# A minibinder for a Parapedobacter lipoprotein

The binder covers a patch of strands and neighboring loops on a Parapedobacter lipoprotein, a surface mixing hydrophobic side chains, aspartates and exposed backbone. Structures and binding effects here are model predictions, and experiments might show otherwise.

Target sequence (possibly one domain): MKHQSLVITFFIFTSTALILGCKKNDDLQALTGTIVDTGSPALDGCGWLFQVDDTFYYPVNLNEQFQKNGITVSITFKTLNGEHYCFAPSGTPGHPKIQLRSITLK

Starting binder, 73 residues: DEEYVERVIRLYRRLRDAYRKGEPASMLYRSQALHGLVHKNFSPEERRRLFRRLYRESPEPEIRRILRRIFLA

Predicted complex (target, then binder):
């Protein structure tokens, strides 16, 4: 009786751990694109953005060494909740927020 | 609103400067920002008035195409 209860408890524990592990893999994305200096918000800019085609992403953790306008970088990243708005909500588009995990010059 | 008119003029000038400097990423960013601002905050008649003003100040054919797309579409 005690051994069967222990086995059931261990099985439930193992299943929970697997679910947590699977969720972490869904967060990693990779893109290649351009770092763009759009200027300060005081000058109607959005600071440093990451451009892929017509989409501008807002990297919350862009290291200063990569803050060079026009460089091509490959990144891995997680998408964060919500968008970054450069102006108060006035109709201008928001930018998807991303947390960089790696960044390399191309 | 006067604040939004000033912002439209500034975004237009930066878009034009990006075009003249050959900076396509800055040009695209500013064109998207200008489109959003214009369509959120201005009536069709106000948009036409601003268009006519900015069109006169901009001889470049590509800038004029962008202005038509933003203000008249």
């Amino acid at each position: 009786m005690k051994h069967q209860s222990l086995v059931i408890t261990f099985f439930i524990f193992t299943s929970t751990a697997l679910i947590l592990g699977c969720k972490k893999n869904d967060d990693l994305q990779a893109l290649t694109g351009t770092i763009v200096d759009t200027g300060s918000p005081a000058l109607d800019g959005c600071g440093w953005l990451f451009q892929v085609d017509d989409t501008f992403y807002y990297p919350v953790n862009l290291n200063e060494q990569f803050q060079k306008n026009g460089i091509t970088v490959s990144i891995t990243f997680k998408t964060l909740n919500g968008e970054h708005y450069c102006f108060a909500p006035s109709g201008t588009p928001g930018h998807p927020k991303i947390q960089l995990r790696s960044i390399t010059l191309k | 609103d006067e604040e939004y008119v000033e912002r439209v003029i500034r975004l237009y000038r930066r878009l034009r400067d990006a075009y003249r400097k050959g900076e396509p990423a800055s040009m695209l960013y500013r064109s998207q920002a200008l489109h959003g601002l214009v369509h959120k905050n201005f009536s069709p008649e106000e948009r036409r008035r601003l268009f006519r003003r900015l069109y006169r100040e901009s001889p470049e054919p590509e800038i004029r195409r962008i202005l038509r797309r933003i203000f008249l579409a």

Every mutation is in the binder, and each design is built from the running best and compared with it.

## The first helix and its surroundings

Design 1. What does glycine do in place of Asp1, a terminal residue with no steady target contact?

Result: Predicted binding is essentially unchanged, and the starting design stays the running best. Glycine makes no steady contact either.

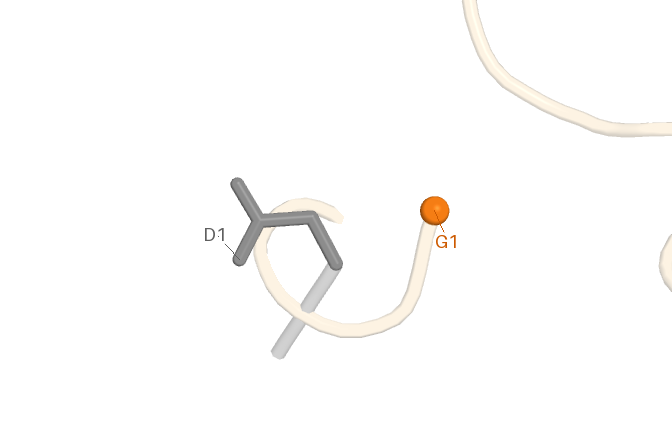
Glycine in place of Asp1, old binder overlaid on the new pose, with old side chains gray, new ones orange and target residues blue (none is close enough here). Only one of the repeated predictions is pictured each time, with dashes for its possible hydrogen bonds; only those that persist from model to model count as bonds in the text.

Design 2. What about lysine in place of Arg7, isoleucine in place of Leu11 and methionine in place of Arg30? Arg7 forms a salt bridge with target Asp44 and touches Phe87, Leu11 rests on Asp44, and Arg30 hydrogen-bonds to the target's Thr38 backbone.

Result: Predicted affinity falls. Lys7 keeps the salt bridge and Ile11 shifts to target Phe87. Met30 touches Thr38 without the hydrogen bond, one possible cost among these changes.

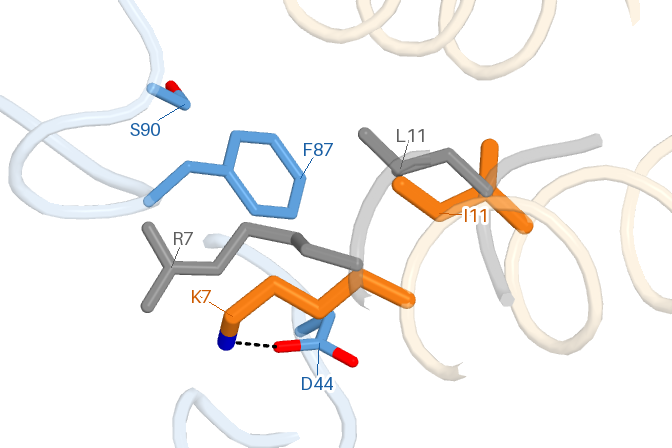
Lysine in place of Arg7 and isoleucine in place of Leu11, with target Asp44, Phe87 and Ser90.

## The second helix against the strands

Design 3. How does glycine fare in place of Ala25, which sits against target Val36?

Result: Computed binding goes up, making this the running best. Gly25 only grazes target Val36, Gln51 and Phe56, and binder Arg7 loses its salt bridge, so the contacts do not explain the gain.

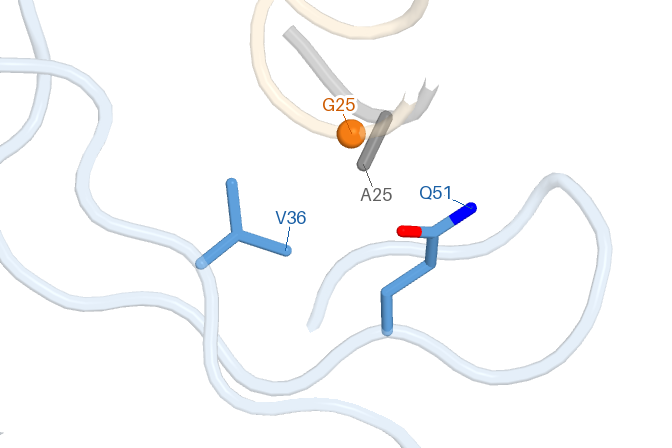
Glycine in place of Ala25, with target Val36 and Gln51.

Design 4. What follows from asparagine in place of Arg30, now hydrogen-bonded to the backbone of target Thr38 and Asp44?

Result: Predicted binding is reduced. Asn30 makes no steady contact, and binder Lys40 and Asn41 let go of target Ser90. In this setting, the shorter side chain apparently falls short of the backbone.

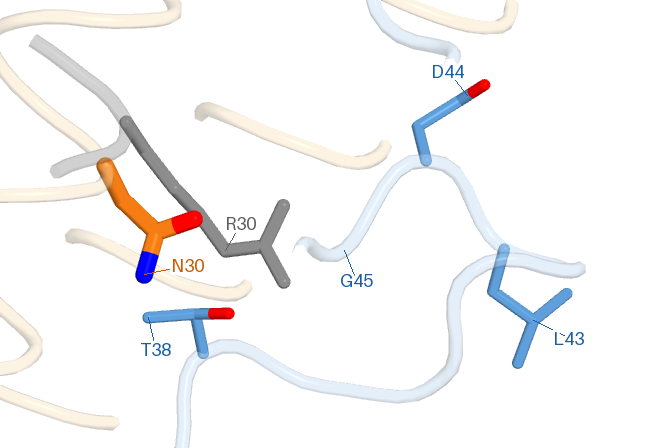
Asparagine in place of Arg30, with target Thr38, Leu43, Asp44 and Gly45.

Design 5. What happens with tyrosine in place of Arg7, valine in place of Tyr29 and threonine in place of Leu37? Tyr29 nestles among target Thr38, Gly45, Cys46, Leu49, Phe56 and His95. Arg7 brushes the target near Asp44, and Leu37 near Ser90.

Result: Predicted affinity falls sharply, and no reliable binding pose emerges. Valine probably cannot fill the ring's space, although the other mutations may contribute.

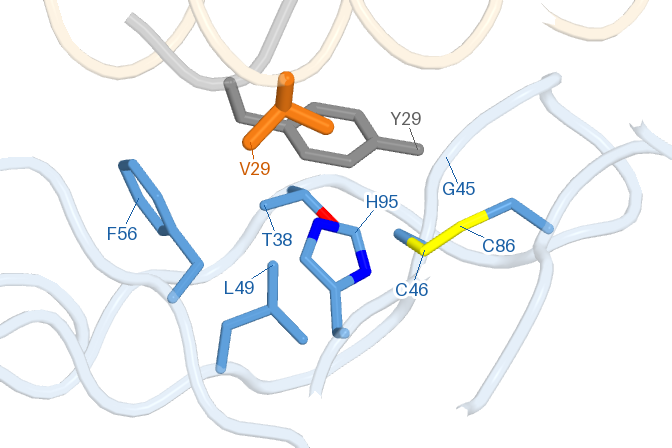
Valine in place of Tyr29, with target residues including Cys46, Leu49 and Phe56.

## Facing the Asp44 and Ser90 loops

Design 6. What about phenylalanine in place of Arg14, arginine in place of Gly25 and histidine in place of Arg30? Arg14, on the first helix, touches target Leu43, hydrogen-bonds to its backbone and pairs with Asp44. Gly25 skims the strands, and Arg30 binds the Thr38 and Asp44 backbone.

Result: The calculation strongly disfavors this design and cannot place it with confidence. Lost hydrogen bonds or crowding at position 25 could be responsible.

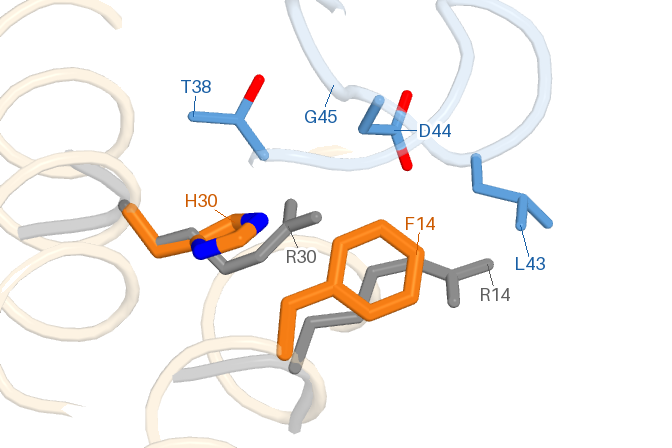
Phenylalanine in place of Arg14 and histidine in place of Arg30, overlaid on the earlier pose, with target Thr38, Leu43 and Asp44.

Design 7. What of methionine in place of Arg14, glutamine in place of Arg30 and tyrosine in place of Ala33? Both arginines grip the target's Asp44 loop, while Ala33 lightly touches Phe87, Thr92 and Pro93.

Result: Computed binding drops steeply, with no dependable pose. The design sheds positive charge beside an aspartate and adds bulk, and either could hurt.

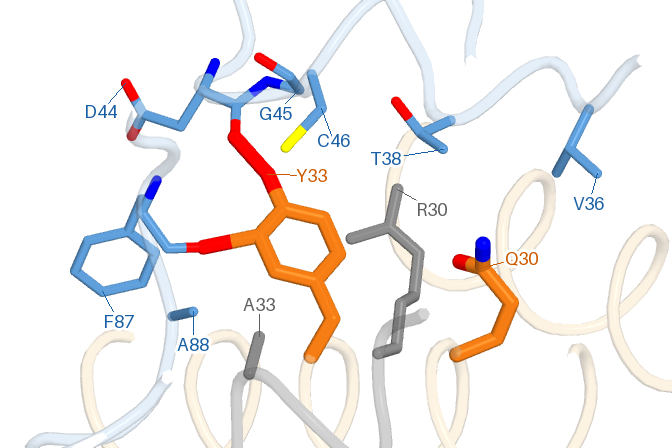
Tyrosine in place of Ala33 and glutamine in place of Arg30, with target residues including Thr38, Asp44 and Phe87.

Design 8. How does alanine do in place of Lys40, which lies along target Ser90 and Gly91 from the second helix?

Result: Predicted binding is greatly reduced and the pose becomes uncertain. Lysine's long side chain may help seat the helix against this loop.

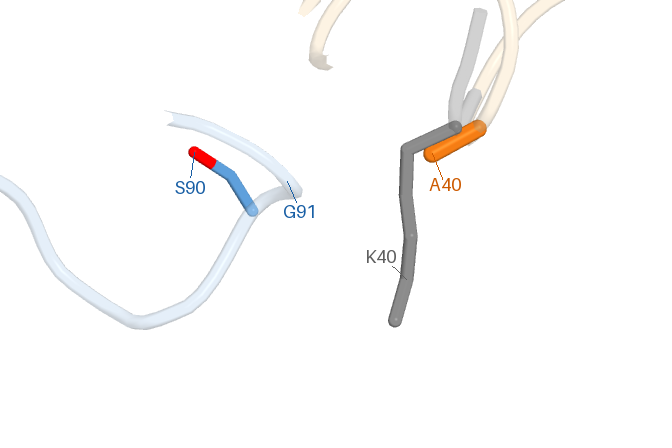
Alanine in place of Lys40, overlaid on the earlier pose, with target Ser90 and Gly91.

Design 9. What does phenylalanine alone do in place of Arg14, the partner of target Leu43 and Asp44?

Result: Predicted affinity falls a long way, leaving no trustworthy pose. Phenylalanine offers neither charge nor a side-chain hydrogen-bond donor, which this loop seems to need. This mutation could by itself account for design 6.

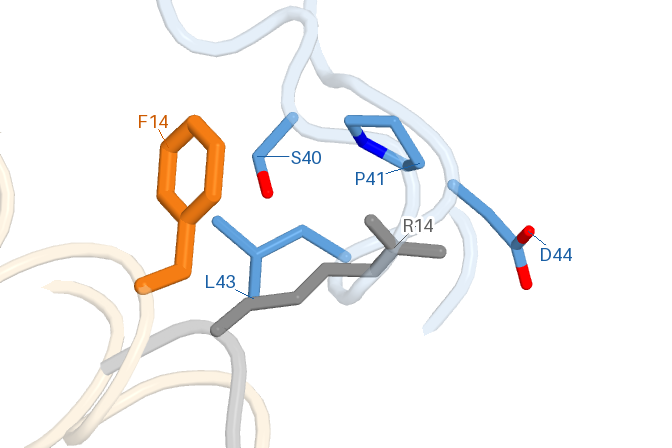
Phenylalanine in place of Arg14, with target Ser40, Pro41, Leu43 and Asp44.

Design 10. What about alanine in place of both Gly25 and Arg30, with phenylalanine in place of Leu37? Gly25 grazes target Val36, Arg30 binds the Thr38 and Asp44 backbone, and Leu37 skims Ser90, Gly91 and Thr92.

Result: Computed binding goes far down, and the binder's placement is unresolved. The starting design accommodates Ala25, so losing Arg30's hydrogen bonds is a likelier cause, though it is not isolated.

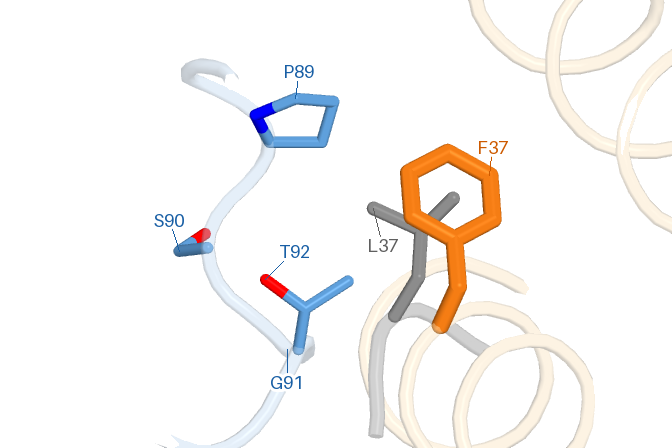
Phenylalanine in place of Leu37, with target Pro89, Ser90, Gly91 and Thr92.

Design 11. How does arginine fare in place of Ala33, which just reaches target Phe87, Thr92 and Pro93?

Result: The calculation disfavors it. Arg33 meets target Thr92 and hydrogen-bonds to the Pro93 backbone, but binder Tyr29 loses Gly45 and Lys40 loses Ser90. The added bulk may push the helix out of position.

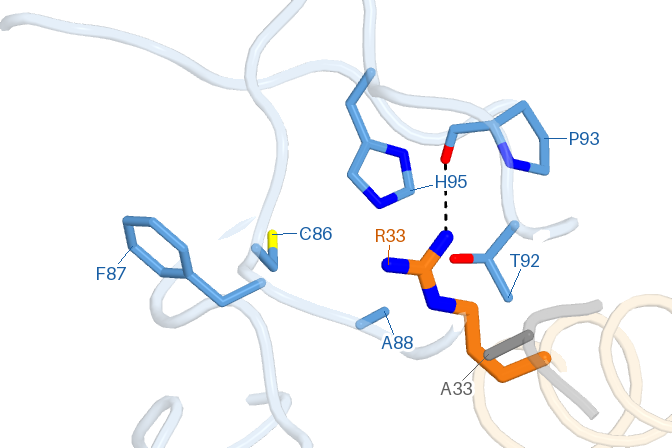
Arginine in place of Ala33, with target residues including Phe87, Thr92 and Pro93.

## Along the second helix and the loop before it

Design 12. What comes of threonine in place of Ser26, glutamate in place of His35 and phenylalanine in place of Leu37? Ser26 brushes target Val36 and Asp37, His35 has no steady contact, and Leu37 skims the Ser90 loop.

Result: Predicted affinity rises, and all three mutations enter the running best. Thr26 hydrogen-bonds to the target's Asp37 backbone, Phe37 rests on Pro89, and Glu35 stays clear. An aromatic ring suits proline's flat face, but the credit cannot be divided. Phe37 is evidently tolerated here, despite design 10.

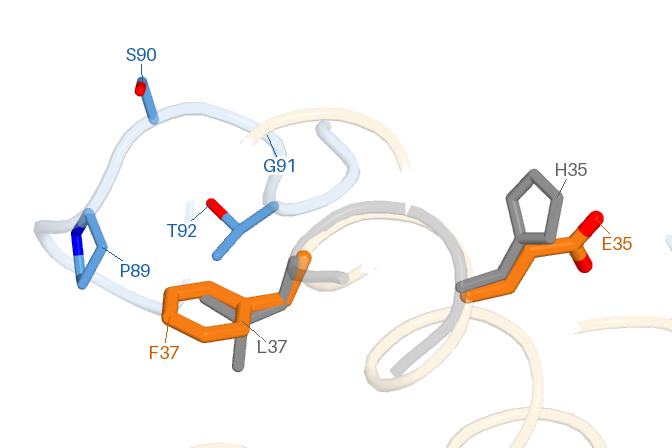
Phenylalanine in place of Leu37 and glutamate in place of His35, with target Pro89 through Thr92.

Design 13. What about proline in place of Glu23, threonine in place of Leu28 and valine in place of Phe37? Glu23, in a loop, grazes target Asn69, Leu28 covers Asp54 and Phe56, and Phe37 meets Pro89.

Result: Predicted binding is much reduced. Pro23 and Val37 keep the same partners, but Thr28 retains only Phe56, and binder Thr26 loses its bond to Asp37. Smaller side chains plausibly cover the target less well.

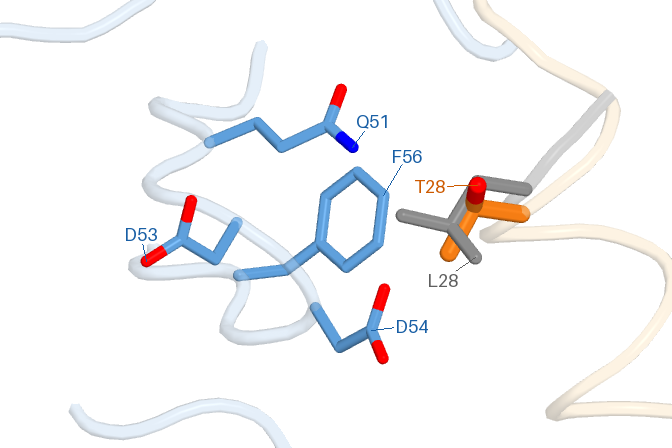
Threonine in place of Leu28, with target Gln51, Asp53, Asp54 and Phe56.

Design 14. What happens with methionine in place of Leu15, arginine in place of Glu23 and asparagine in place of Arg30? Leu15 has no steady contact, Glu23 grazes target Asn69, and Arg30 binds the backbone of Thr38, Leu43 and Asp44.

Result: The calculation favors this design, which becomes the running best. Asn30 hydrogen-bonds to the target's Thr38 backbone, and binder Arg7 regains its Asp44 salt bridge. Met15 and Arg23 add no firm contact. Given design 4, asparagine's effect seems to depend on its surroundings, and no single mutation can be credited.

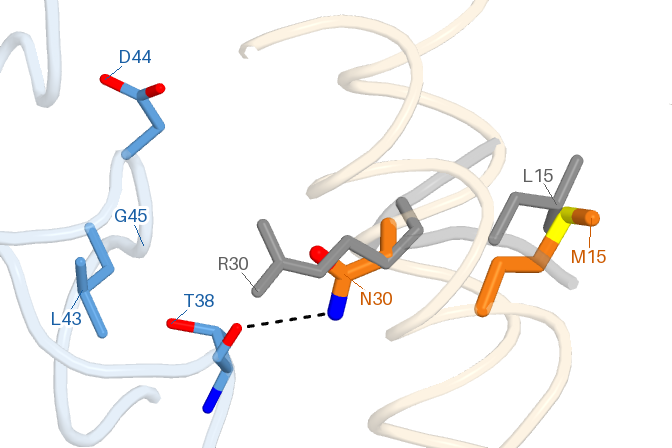
Asparagine in place of Arg30 and methionine in place of Leu15, with target Thr38, Leu43, Asp44 and Gly45.

Design 15. What of asparagine in place of Arg23, lysine in place of Thr26 and histidine in place of Tyr29? Arg23 brushes target Asn69, Thr26 hydrogen-bonds to Asn69 and the Asp37 backbone, and Tyr29 lies against Thr38, Cys46, Leu49 and Phe56.

Result: Computed binding goes down sharply. Asn23 remains peripheral, and Lys26 trades its hydrogen bonds for contact with target Thr38. His29 bonds to His95 but leaves Cys46, perhaps because a smaller, more polar ring fits this hydrophobic spot poorly.

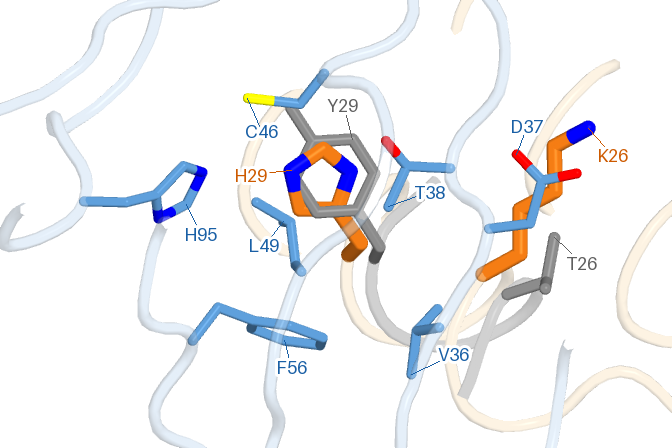
Histidine in place of Tyr29 and lysine in place of Thr26, with target residues including Asp37, Thr38, Phe56 and His95.

Design 16. What about leucine in place of Tyr29, asparagine in place of Phe37 and glutamate in place of Asn41? Tyr29 occupies the spot by target Leu49, Phe37 touches Phe87, Pro89 and Ser90, and Asn41 hydrogen-bonds to the Pro89 backbone.

Result: Predicted affinity falls heavily, without a credible pose. Losing both rings and an amide donor probably loosens the helix at both ends.

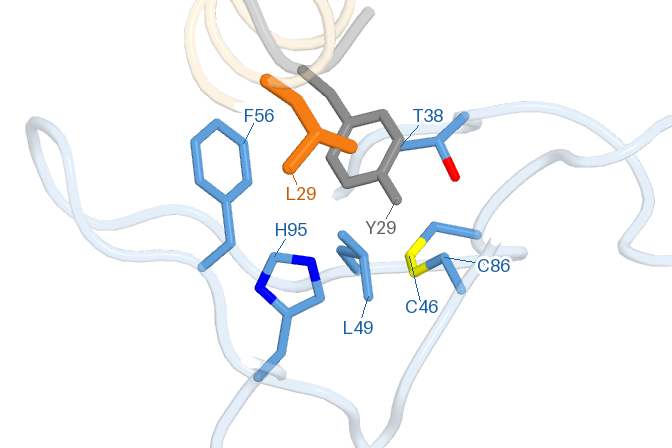
Leucine in place of Tyr29, with target residues including Cys46, Leu49 and Phe56.

## The whole interface

Design 14 is the overall best, with a confidently modelled interface and predicted binding far above the start. It carries Met15, Arg23, Gly25, Thr26, Asn30, Glu35 and Phe37.

Final binder: DEEYVERVIRLYRRMRDAYRKGRPGTMLYNSQALEGFVHKNFSPEERRRLFRRLYRESPEPEIRRILRRIFLA

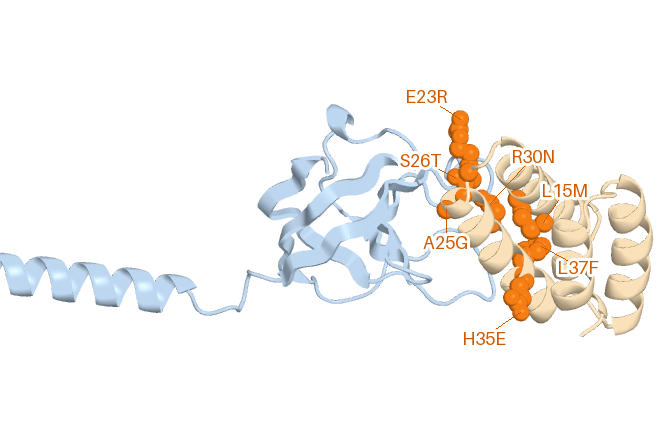
The final complex, target pale blue and binder pale orange, with side chains that differ from the start as orange spheres.

The predictions favor a first helix that presents Arg7 and Arg10 to target Asp44, and Arg14 to the Thr38 and Leu43 backbone. On the second helix they favor hydrophobic cover from Leu28 and Tyr29 over the target's Phe56 region, and from Phe37 on Pro89, with the long Lys40 alongside. Polar Thr26, Asn30, Gln32 and Asn41 bond to exposed target backbone, although Asn30 does so only in a suitable setting.

The calculation prefers glycine to alanine at binder position 25, and alanine to arginine at 33. The clearest things to avoid are phenylalanine at 14 and alanine at 40. Every design replacing Tyr29 also shows much weaker predicted binding, though always alongside other mutations.